A binder for this site had to cover a string of oily side chains while getting along with the charged and polar groups scattered among them. The target was a phospholipid transport system transporter-binding protein from an unclassified Candidatus Kentron, possibly just one domain of it. All the structures and outcomes here were computed, and none was tested at the bench.

The target sequence: MTETVANADLRAAGQGKFSLSGELTFASVPYLWRKGKYPFPDADRVALDLGEVTHSDSAGLALMLEWLRQSRIRSAALEFRNVPKQMLSLARTAGIDSLLRPSEPRINHPPMRKS

The starting minibinder, 83 residues long: PEELYLEIIRLDKELDELVEEGAPEEEIREVKKKIKKAFQSLGGERVKDFEEAAKDLGIPASENTLVVFAAFYAVQFLAELQQ

The predicted pose of the binder on its target:
């Protein structure tokens, strides 16, 4: 059995879909950062599934914001899916939870509200 | 300065723990203020970088959002230590 030292892992799930798993912390995020500043292919749309993320601190949020910034530079649509409740809670206290939400339908959706 | 980044990391760990514990808002706010002071001590260029990044993302450059950007620069510092 192979021991893993990394606390987080990013894997391709096919057709422009990616999955991030483990803990996104000051211990793990620098290693993800070093593997690539923007690890996704040159594609118009990328879906990143966060459903297997077990915990995030502010370093994890910072990584998501940087990947979002990089996607905009490349004119790519990076969409976050299945964002864990713990991660959304932390994002809300930092005022950035709106950036982690899926694209909103334009029909009958209330305006963005506080928290 | 390396010491300021290490301080930001320490404070961010404290903040994350307080949020998870459901600590009183006053305690959370005090830690955010300490992070803000440490971040501002990095110098005006970092403050300008933060303000531009917030604008690019369409979010306010507030005490709340500053916390995440302080973490961003600390992550960058950590990543560079290993190169």
């Amino acid at each position: 059995m192979t021991e893993t030292v990394a606390n987080a892992d990013l894997r391709a799930a096919g057709q422009g879909k990616f999955s991030l798993s483990g803990e996104l912390t000051f211990a793990s995020v620098p290693y993800l950062w070093r593997k690539g500043k923007y690890p996704f292919p040159d594609a118009d749309r990328v879906a990143l599934d966060l459903g297997e993320v077990t915990h995030s601190d502010s370093a994890g949020l910072a990584l998501m914001l940087e990947w979002l910034r990089q996607s905009r530079i490349r004119s790519a649509a990076l969409e976050f899916r299945n964002v864990p409740k713990q991660m959304l809670s932390l994002a809300r206290t930092a005022g950035i939870d709106s950036l982690l939400r899926p694209s909103e339908p334009r029909i009958n959706h209330p305006p963005m509200r506080k928290s | 300065p390396e010491e300021l980044y290490l301080e930001i990391i320490r404070l961010d760990k404290e903040l994350d723990e307080l949020v998870e514990e459901g600590a009183p808002e006053e305690e959370i706010r005090e830690v955010k203020k300490k992070i803000k002071k440490a971040f501002q001590s990095l110098g005006g260029e970092r403050v300008k970088d933060f303000e531009e990044a917030a604008k690019d993302l369409g979010i306010p450059a507030s005490e709340n959002t500053l916390v995440v950007f302080a973490a961003f620069y600390a992550v960058q510092f950590l990543a560079e230590l290993q190169q």

The binder's fourth helix lay across the site, from the target's A94 past L65 and W33 to F26 and P30. Its first helix also reached the target's F26, and its third met the target's L65, L68 and R69. A script chose the mutations, all in the binder, and built each candidate on the running best.

## Candidate 1: position 71

Next to the starting design, the A71L variant was predicted to bind far worse. In helix 4, leucine touched the target's F26 and S58 just as alanine had, but the binder's D16, V19 and K32 all lost contacts. The larger side chain probably propped the two surfaces apart, and the starting design stayed.

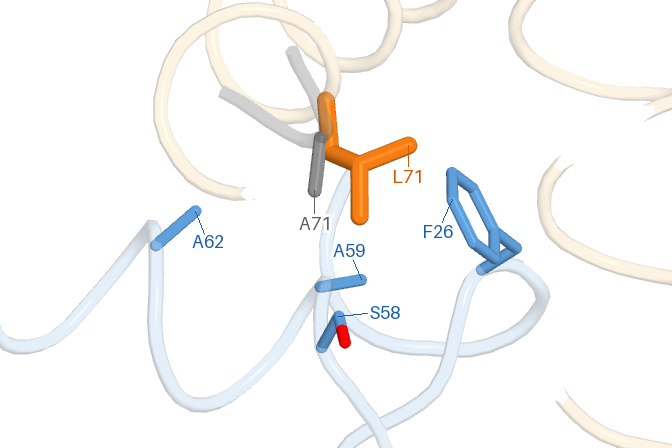
A71L near the target's F26, S58, A59 and A62, with the old side chain gray, the new one orange and target residues blue. Dashes in these pictures mark polar contacts in a single prediction; the text follows the consensus of the predictions, so the two can differ.

## Candidate 2: helices 2 and 4

The modelled complex with K32Y+N64Q+A74L+Q76W was likely much looser than with the running best. Locally, little looked amiss: Y32 hydrogen-bonded to the target's backbone at T93 and A94, L74 reached its F26, and Q64 and W76 kept the old partners. However, the binder's T65 lost its backbone hydrogen bond to the target's A94. No single mutation could be blamed, and all were dropped.

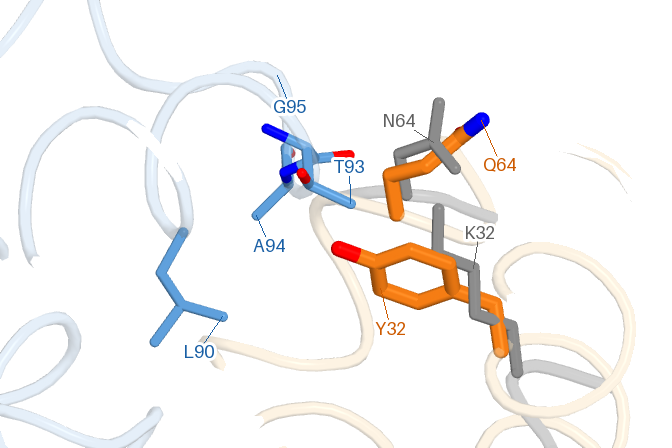
K32Y and N64Q beside the target's L90, T93, A94 and G95.

## Candidate 3: helices 1, 3 and 4

D12S+D56G+A71L+A74I looked like a major downgrade in the calculation. S12 gave up a hydrogen bond to the target's S58, while G56 and I74 only grazed the target. The binder's V75 and L78 both came away from the target's F26. A71L had already fared badly alone, so it was the natural suspect, and this set was discarded too.

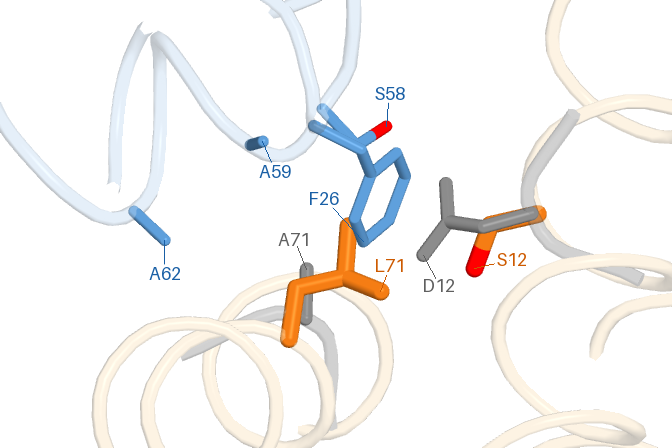
A71L and D12S with the target's F26, S58, A59 and A62.

## Candidate 4: position 64

With N64D, the binder's predicted hold on the target tightened. Both asparagine and aspartate rested against the target's A94, so the contacts did not explain the gain. Aspartate often stabilizes the beginning of a helix, and may have done so for helix 4. This became the running best.

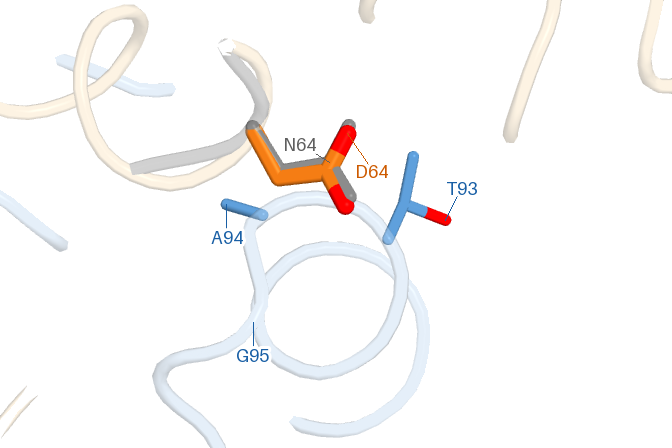
N64D next to the target's T93, A94 and G95.

## Candidate 5: position 55

With K55R engineered in, the target was expected to find the binder an essentially unchanged partner. Neither residue made lasting contact from this spot in helix 3, and the charge stayed positive. Lysine was retained.

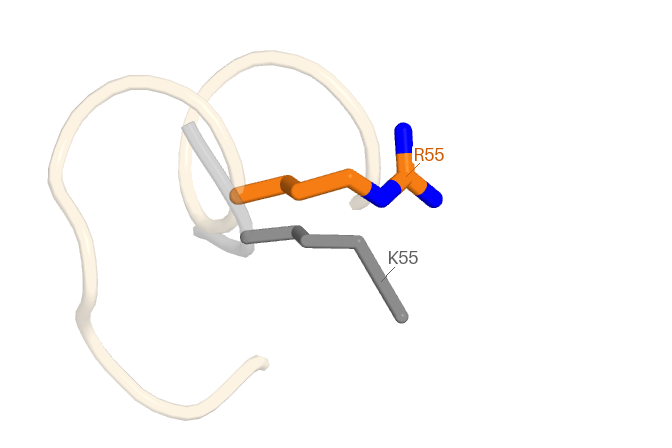
K55R, with no target residue close enough to draw.

## Candidate 6: helices 1, 2 and 4

Following D12S+K32R+D64Q+F72R, the target was predicted to be bound better than by the running best. The binder's F72 had lain against the target's W33, A62 and E66. Arginine kept the W33 contact and formed a salt bridge with E66, though it sat near the target's positive R69. That made chemical sense, since arginine can both lie along an aromatic ring and pair with an acid.

The binder's Q64, longer than aspartate, hydrogen-bonded to the target's T93 backbone and touched T93, A94 and G95. R32 kept lysine's bond to that same backbone, and S12 stayed on the target's F26 while losing the bond to S58. The binder's E20, A53 and A79 also gained contacts. The credit belonged to the group, and all four mutations were carried forward.

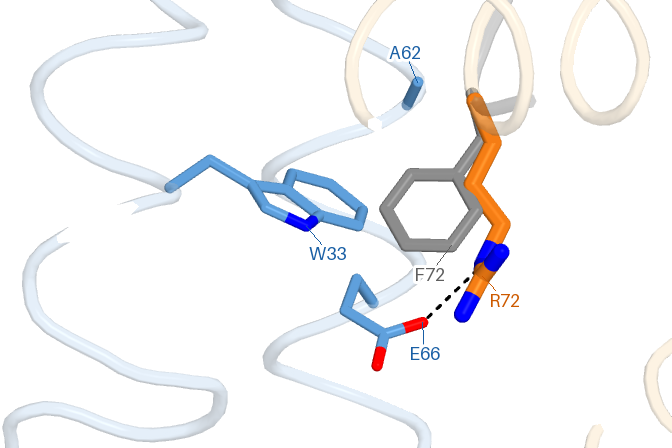
F72R among the target's W33, A62 and E66.

## Candidate 7: position 53

Compared with the running best, the A53D variant bound about equally well in the prediction. Alanine in helix 3 had touched the target's R69, and aspartate added a salt bridge to it. The cost of pulling both charges out of water may have cancelled the benefit. Alanine stayed.

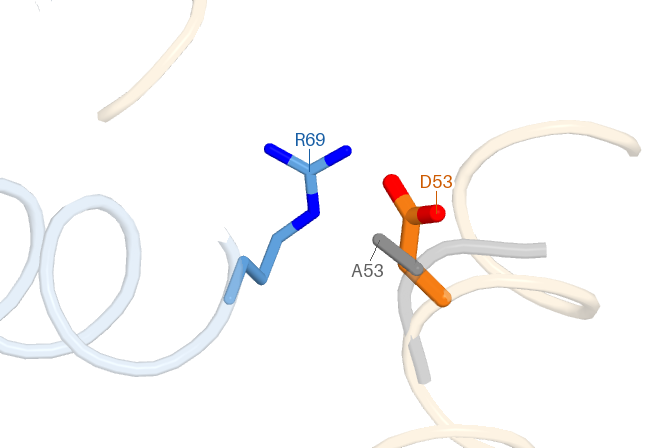
A53D beside the target's R69.

## Candidate 8: position 34

The computed complex with K34E was likely no tighter or looser than before. This reversed a charge in helix 2, but neither residue engaged the target, which presumably explained the indifference. It was not kept.

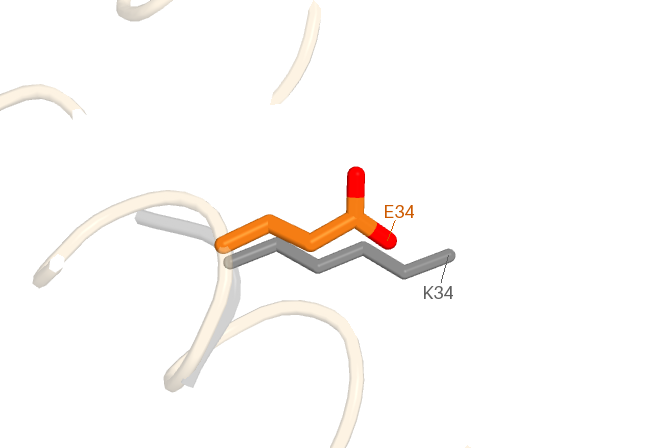
K34E, with no target residue near enough to be shown.

## Candidate 9: position 82

Checked in silico, Q82A looked like a wash. Glutamine in the binder's tail had leaned on the target's R34, and alanine no longer reached it. That peripheral contact seemed to be worth little, and the running best stood.

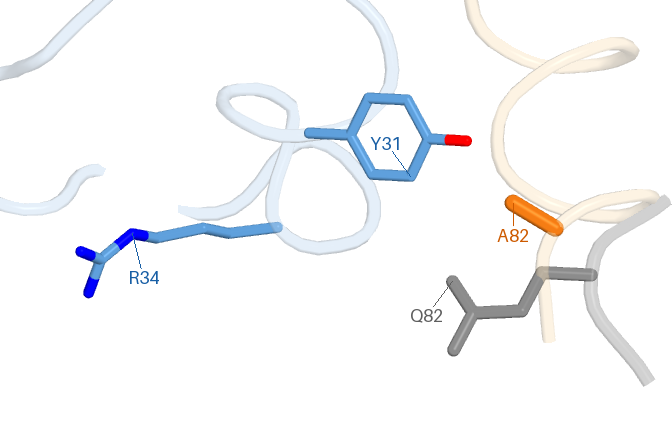
Q82A near the target's Y31 and R34.

## Candidate 10: positions 20, 57, 59 and 64

With E20L+L57G+I59L+Q64E, the modelled grip on the target loosened. The binder's L57 had nestled among the target's L65, L68, R69 and L99, and glycine left that patch largely uncovered, although L59 now reached L65. L20 lost the hydrogen bond to the target's Q86. E64 lost the one to its T93 backbone, as might be expected if a side chain that cannot donate faced a carbonyl. Any of these could have contributed, and none was adopted.

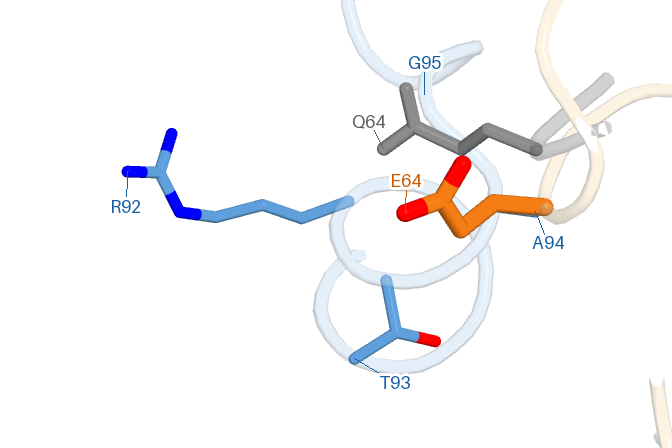
Q64E alongside the target's R92, T93, A94 and G95.

## Candidate 11: positions 9, 20, 57 and 78

Given I9L+E20R+L57T+L78W, the binder was predicted to be a far looser partner. The shorter, more polar T57 kept the backbone hydrogen bond to the target's R72 but let go of its L68 and L99. W78 touched the target's P30 but no longer F26, L9 stayed on F26, and R20 lost Q86. Thinner packing on two hydrophobic patches was a plausible cause, and the set was rejected.

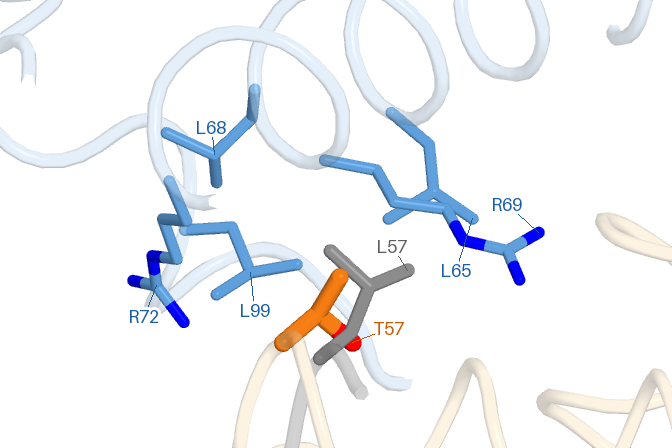
L57T with the target's L65, L68, R69, R72 and L99.

## Candidate 12: position 16

After D16N, the target was expected to be bound about as well as by the running best. Aspartate in helix 1 had sat close to the like charge of the target's D57. Asparagine removed that repulsion and kept a hydrogen bond to the target's S58, but lost the bond to the S58 backbone and the contact with L90. These effects may have offset each other, and D16 remained.

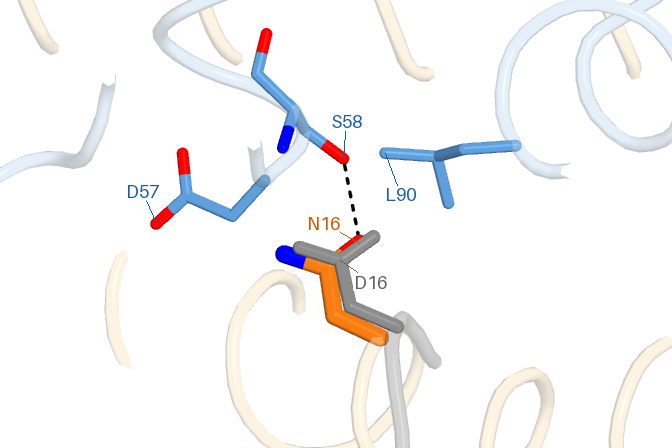
D16N near the target's D57, S58 and L90.

## Candidate 13: position 20

Set against the running best, the E20N variant showed much the same predicted binding. The shorter side chain lost glutamate's hydrogen bond to the target's Q86, and the binder's D16 slipped off the target's L90. Neither contact appeared essential. Glutamate was left in place.

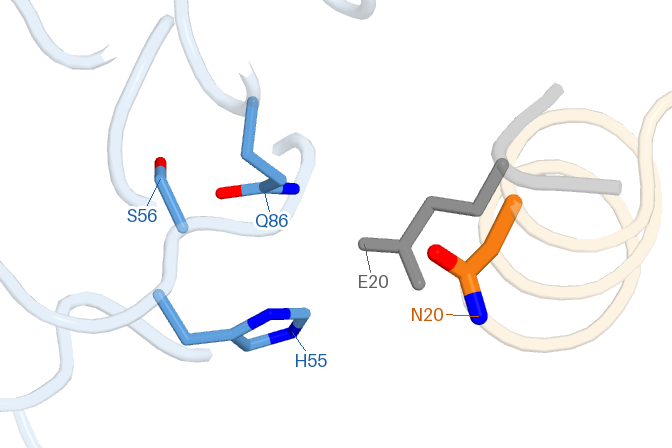
E20N with the target's H55, S56 and Q86.

## Candidate 14: helices 1 and 4

The complex bearing V19L+E20A+V68A+R72Q was likely looser, according to the model. The binder's V68 had fitted against the target's L61, A62, L65 and I96, whereas alanine merely brushed the surface. Q72 traded the salt bridge with the target's E66 for a hydrogen bond and left W33. L19 lost the target's L90, and A20 its Q86. Hollowing out position 68 was a reasonable but unproven explanation, and the running best was kept.

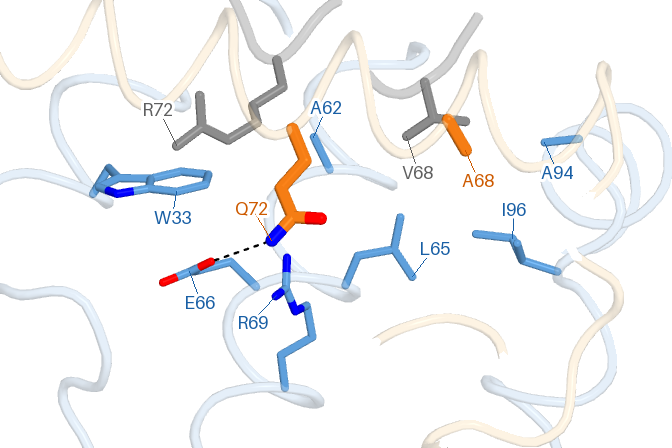
R72Q and V68A with the target's W33, A62, L65, E66 and I96.

## Candidate 15: positions 19, 53, 57 and 79

V19Y+A53Y+L57Y+A79F came out of the calculation as roughly a draw. Y57 still covered the target's L68 and L99 and reached its R72 and M112, while Y53 took over the contact with its L65. Y19 kept valine's partners, and F79 added the target's R34. Several contacts elsewhere were lost. The rings seemed to be accommodated without net benefit, and they were not carried forward.

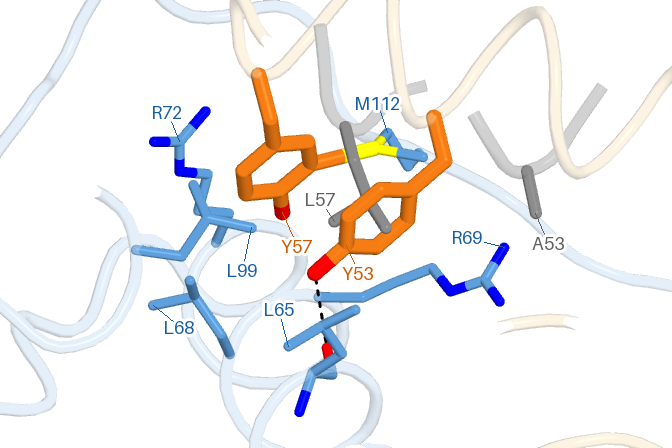
L57Y and A53Y against the target's L65, L68, R69, R72, L99 and M112.

## Candidate 16: position 20

With E20Q, the computed hold on the target was about the same. Glutamine lost the bond to the target's Q86 and only skimmed H55. As with asparagine, this suggested that the bond added little. E20 stayed.

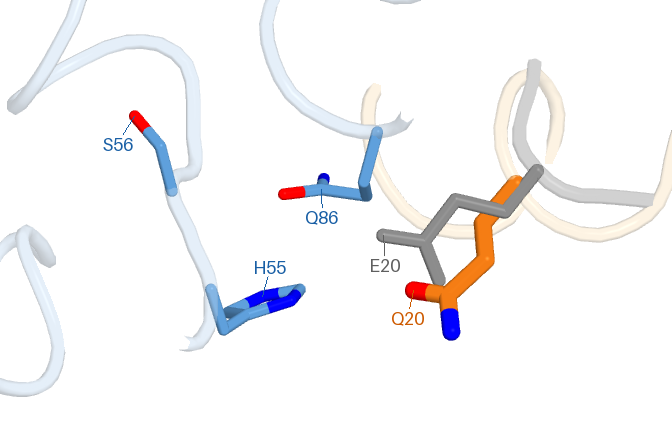
E20Q near the target's H55, S56 and Q86.

## Candidate 17: positions 12, 57, 58 and 74

Once S12A+L57I+G58L+A74H was introduced, the target was predicted to find the binder a much looser partner. Isoleucine is as oily as leucine but branches closer to the backbone, and I57 retained only the target's R69. L58 touched the target's R72, but replacing glycine may have strained the binder's loop. A12 left the target's F26 as H74 arrived there. The causes could not be separated, and all four were dropped.

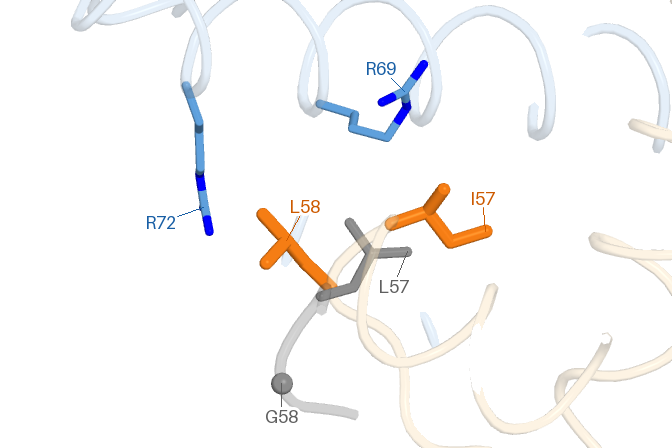
L57I and G58L near the target's R69 and R72, with the old binder laid onto the new pose.

## Candidate 18: positions 1, 32, 65 and 72

Following P1S+R32M+T65V+R72F, predicted binding roughly matched the running best. F72 gave up the salt bridge but again covered the target's W33, A62 and E66. Both M32 and the unchanged Q64 lost their hydrogen bonds to the target's T93 backbone, V65 made only glancing contact, and S1 stayed clear of the interface. Those polar links therefore seemed dispensable, at least in this combination. The running best did not change.

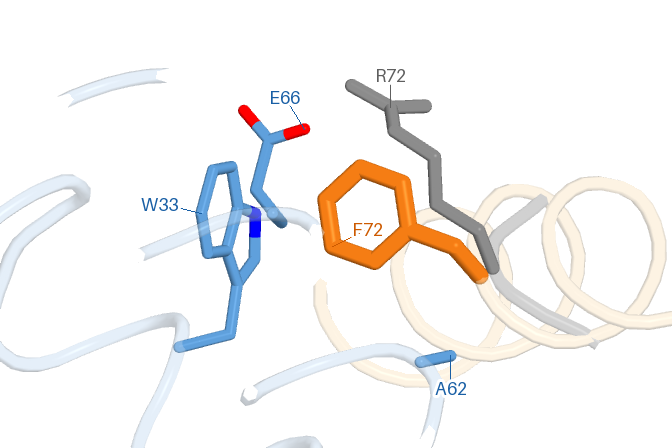
R72F with the target's W33, A62 and E66.

## Candidate 19: positions 16, 32, 57 and 74

Beside the running best, the D16E+R32N+L57K+A74G variant was predicted to bind far worse. Charged K57 abandoned the target's leucine patch. E16 exchanged its bonds to the target's S58 for one to H55, and N32 lost the target's T93, as did the binder's Q64. Glycine at 74 may also have destabilized helix 4. Losing leucine 57 fitted the earlier pattern, though it was not isolated, and the set was rejected.

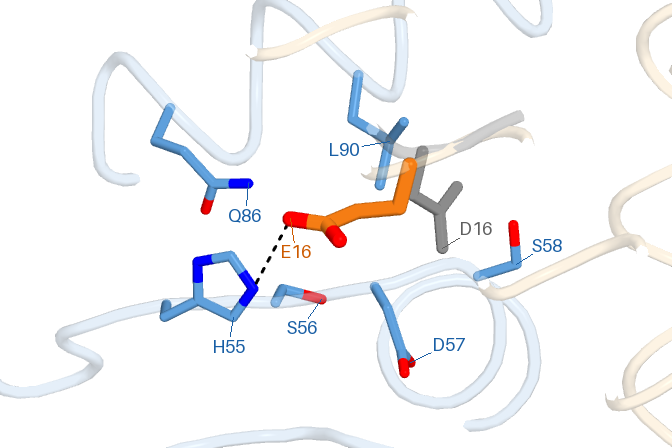
D16E among the target's H55, S56, D57, S58, Q86 and L90.

## What the site asked for

The overall best was candidate 6, which differed from the start by D12S+K32R+N64Q+F72R. It was predicted to bind better than the starting design, with a confidently modelled interface.

Its sequence: PEELYLEIIRLSKELDELVEEGAPEEEIREVRKKIKKAFQSLGGERVKDFEEAAKDLGIPASEQTLVVFAARYAVQFLAELQQ

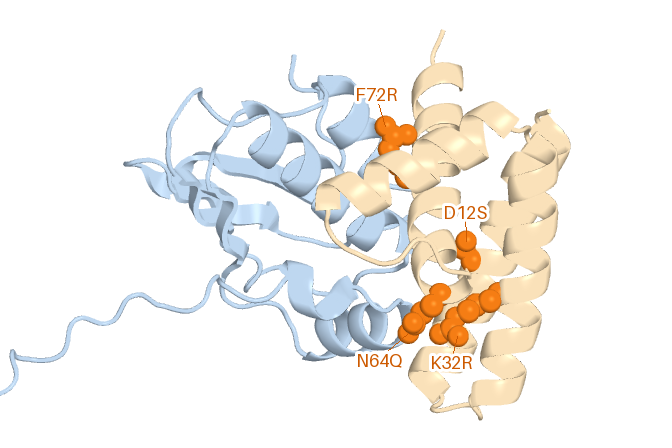
The whole final complex, with the target pale blue, the binder pale orange and the side chains that differ from the start as orange spheres.

The predictions favored a close hydrophobic fit along the binder's helix 4. V68 covered the target's L61, A62, L65 and I96, while V75 and L78 covered its F26 and P30. A small side chain suited position 71, where leucine alone caused a large predicted loss. Alanine also looked safest at 74, although that position was never changed alone.

In helix 3, the predictions favored leucine at 57, against the target's L65, L68 and L99. Tyrosine was tolerated when a second tyrosine at 53 covered L65. Glycine, threonine, isoleucine and lysine at 57 each appeared in poorer candidates, always with other mutations.

The polar positions allowed more choice. Arginine or phenylalanine at 72 could lie on the target's W33, aspartate or asparagine at 16 could bond to its S58, and aspartate or glutamine at 64 each featured in an improvement beside its A94. An added salt bridge at 53 and single changes at 20, 34, 55 and 82 made little predicted difference. Above all, the predictions favored keeping the target's hydrophobic patches covered, and avoiding both bulk at 71 and gaps at 57 and 68.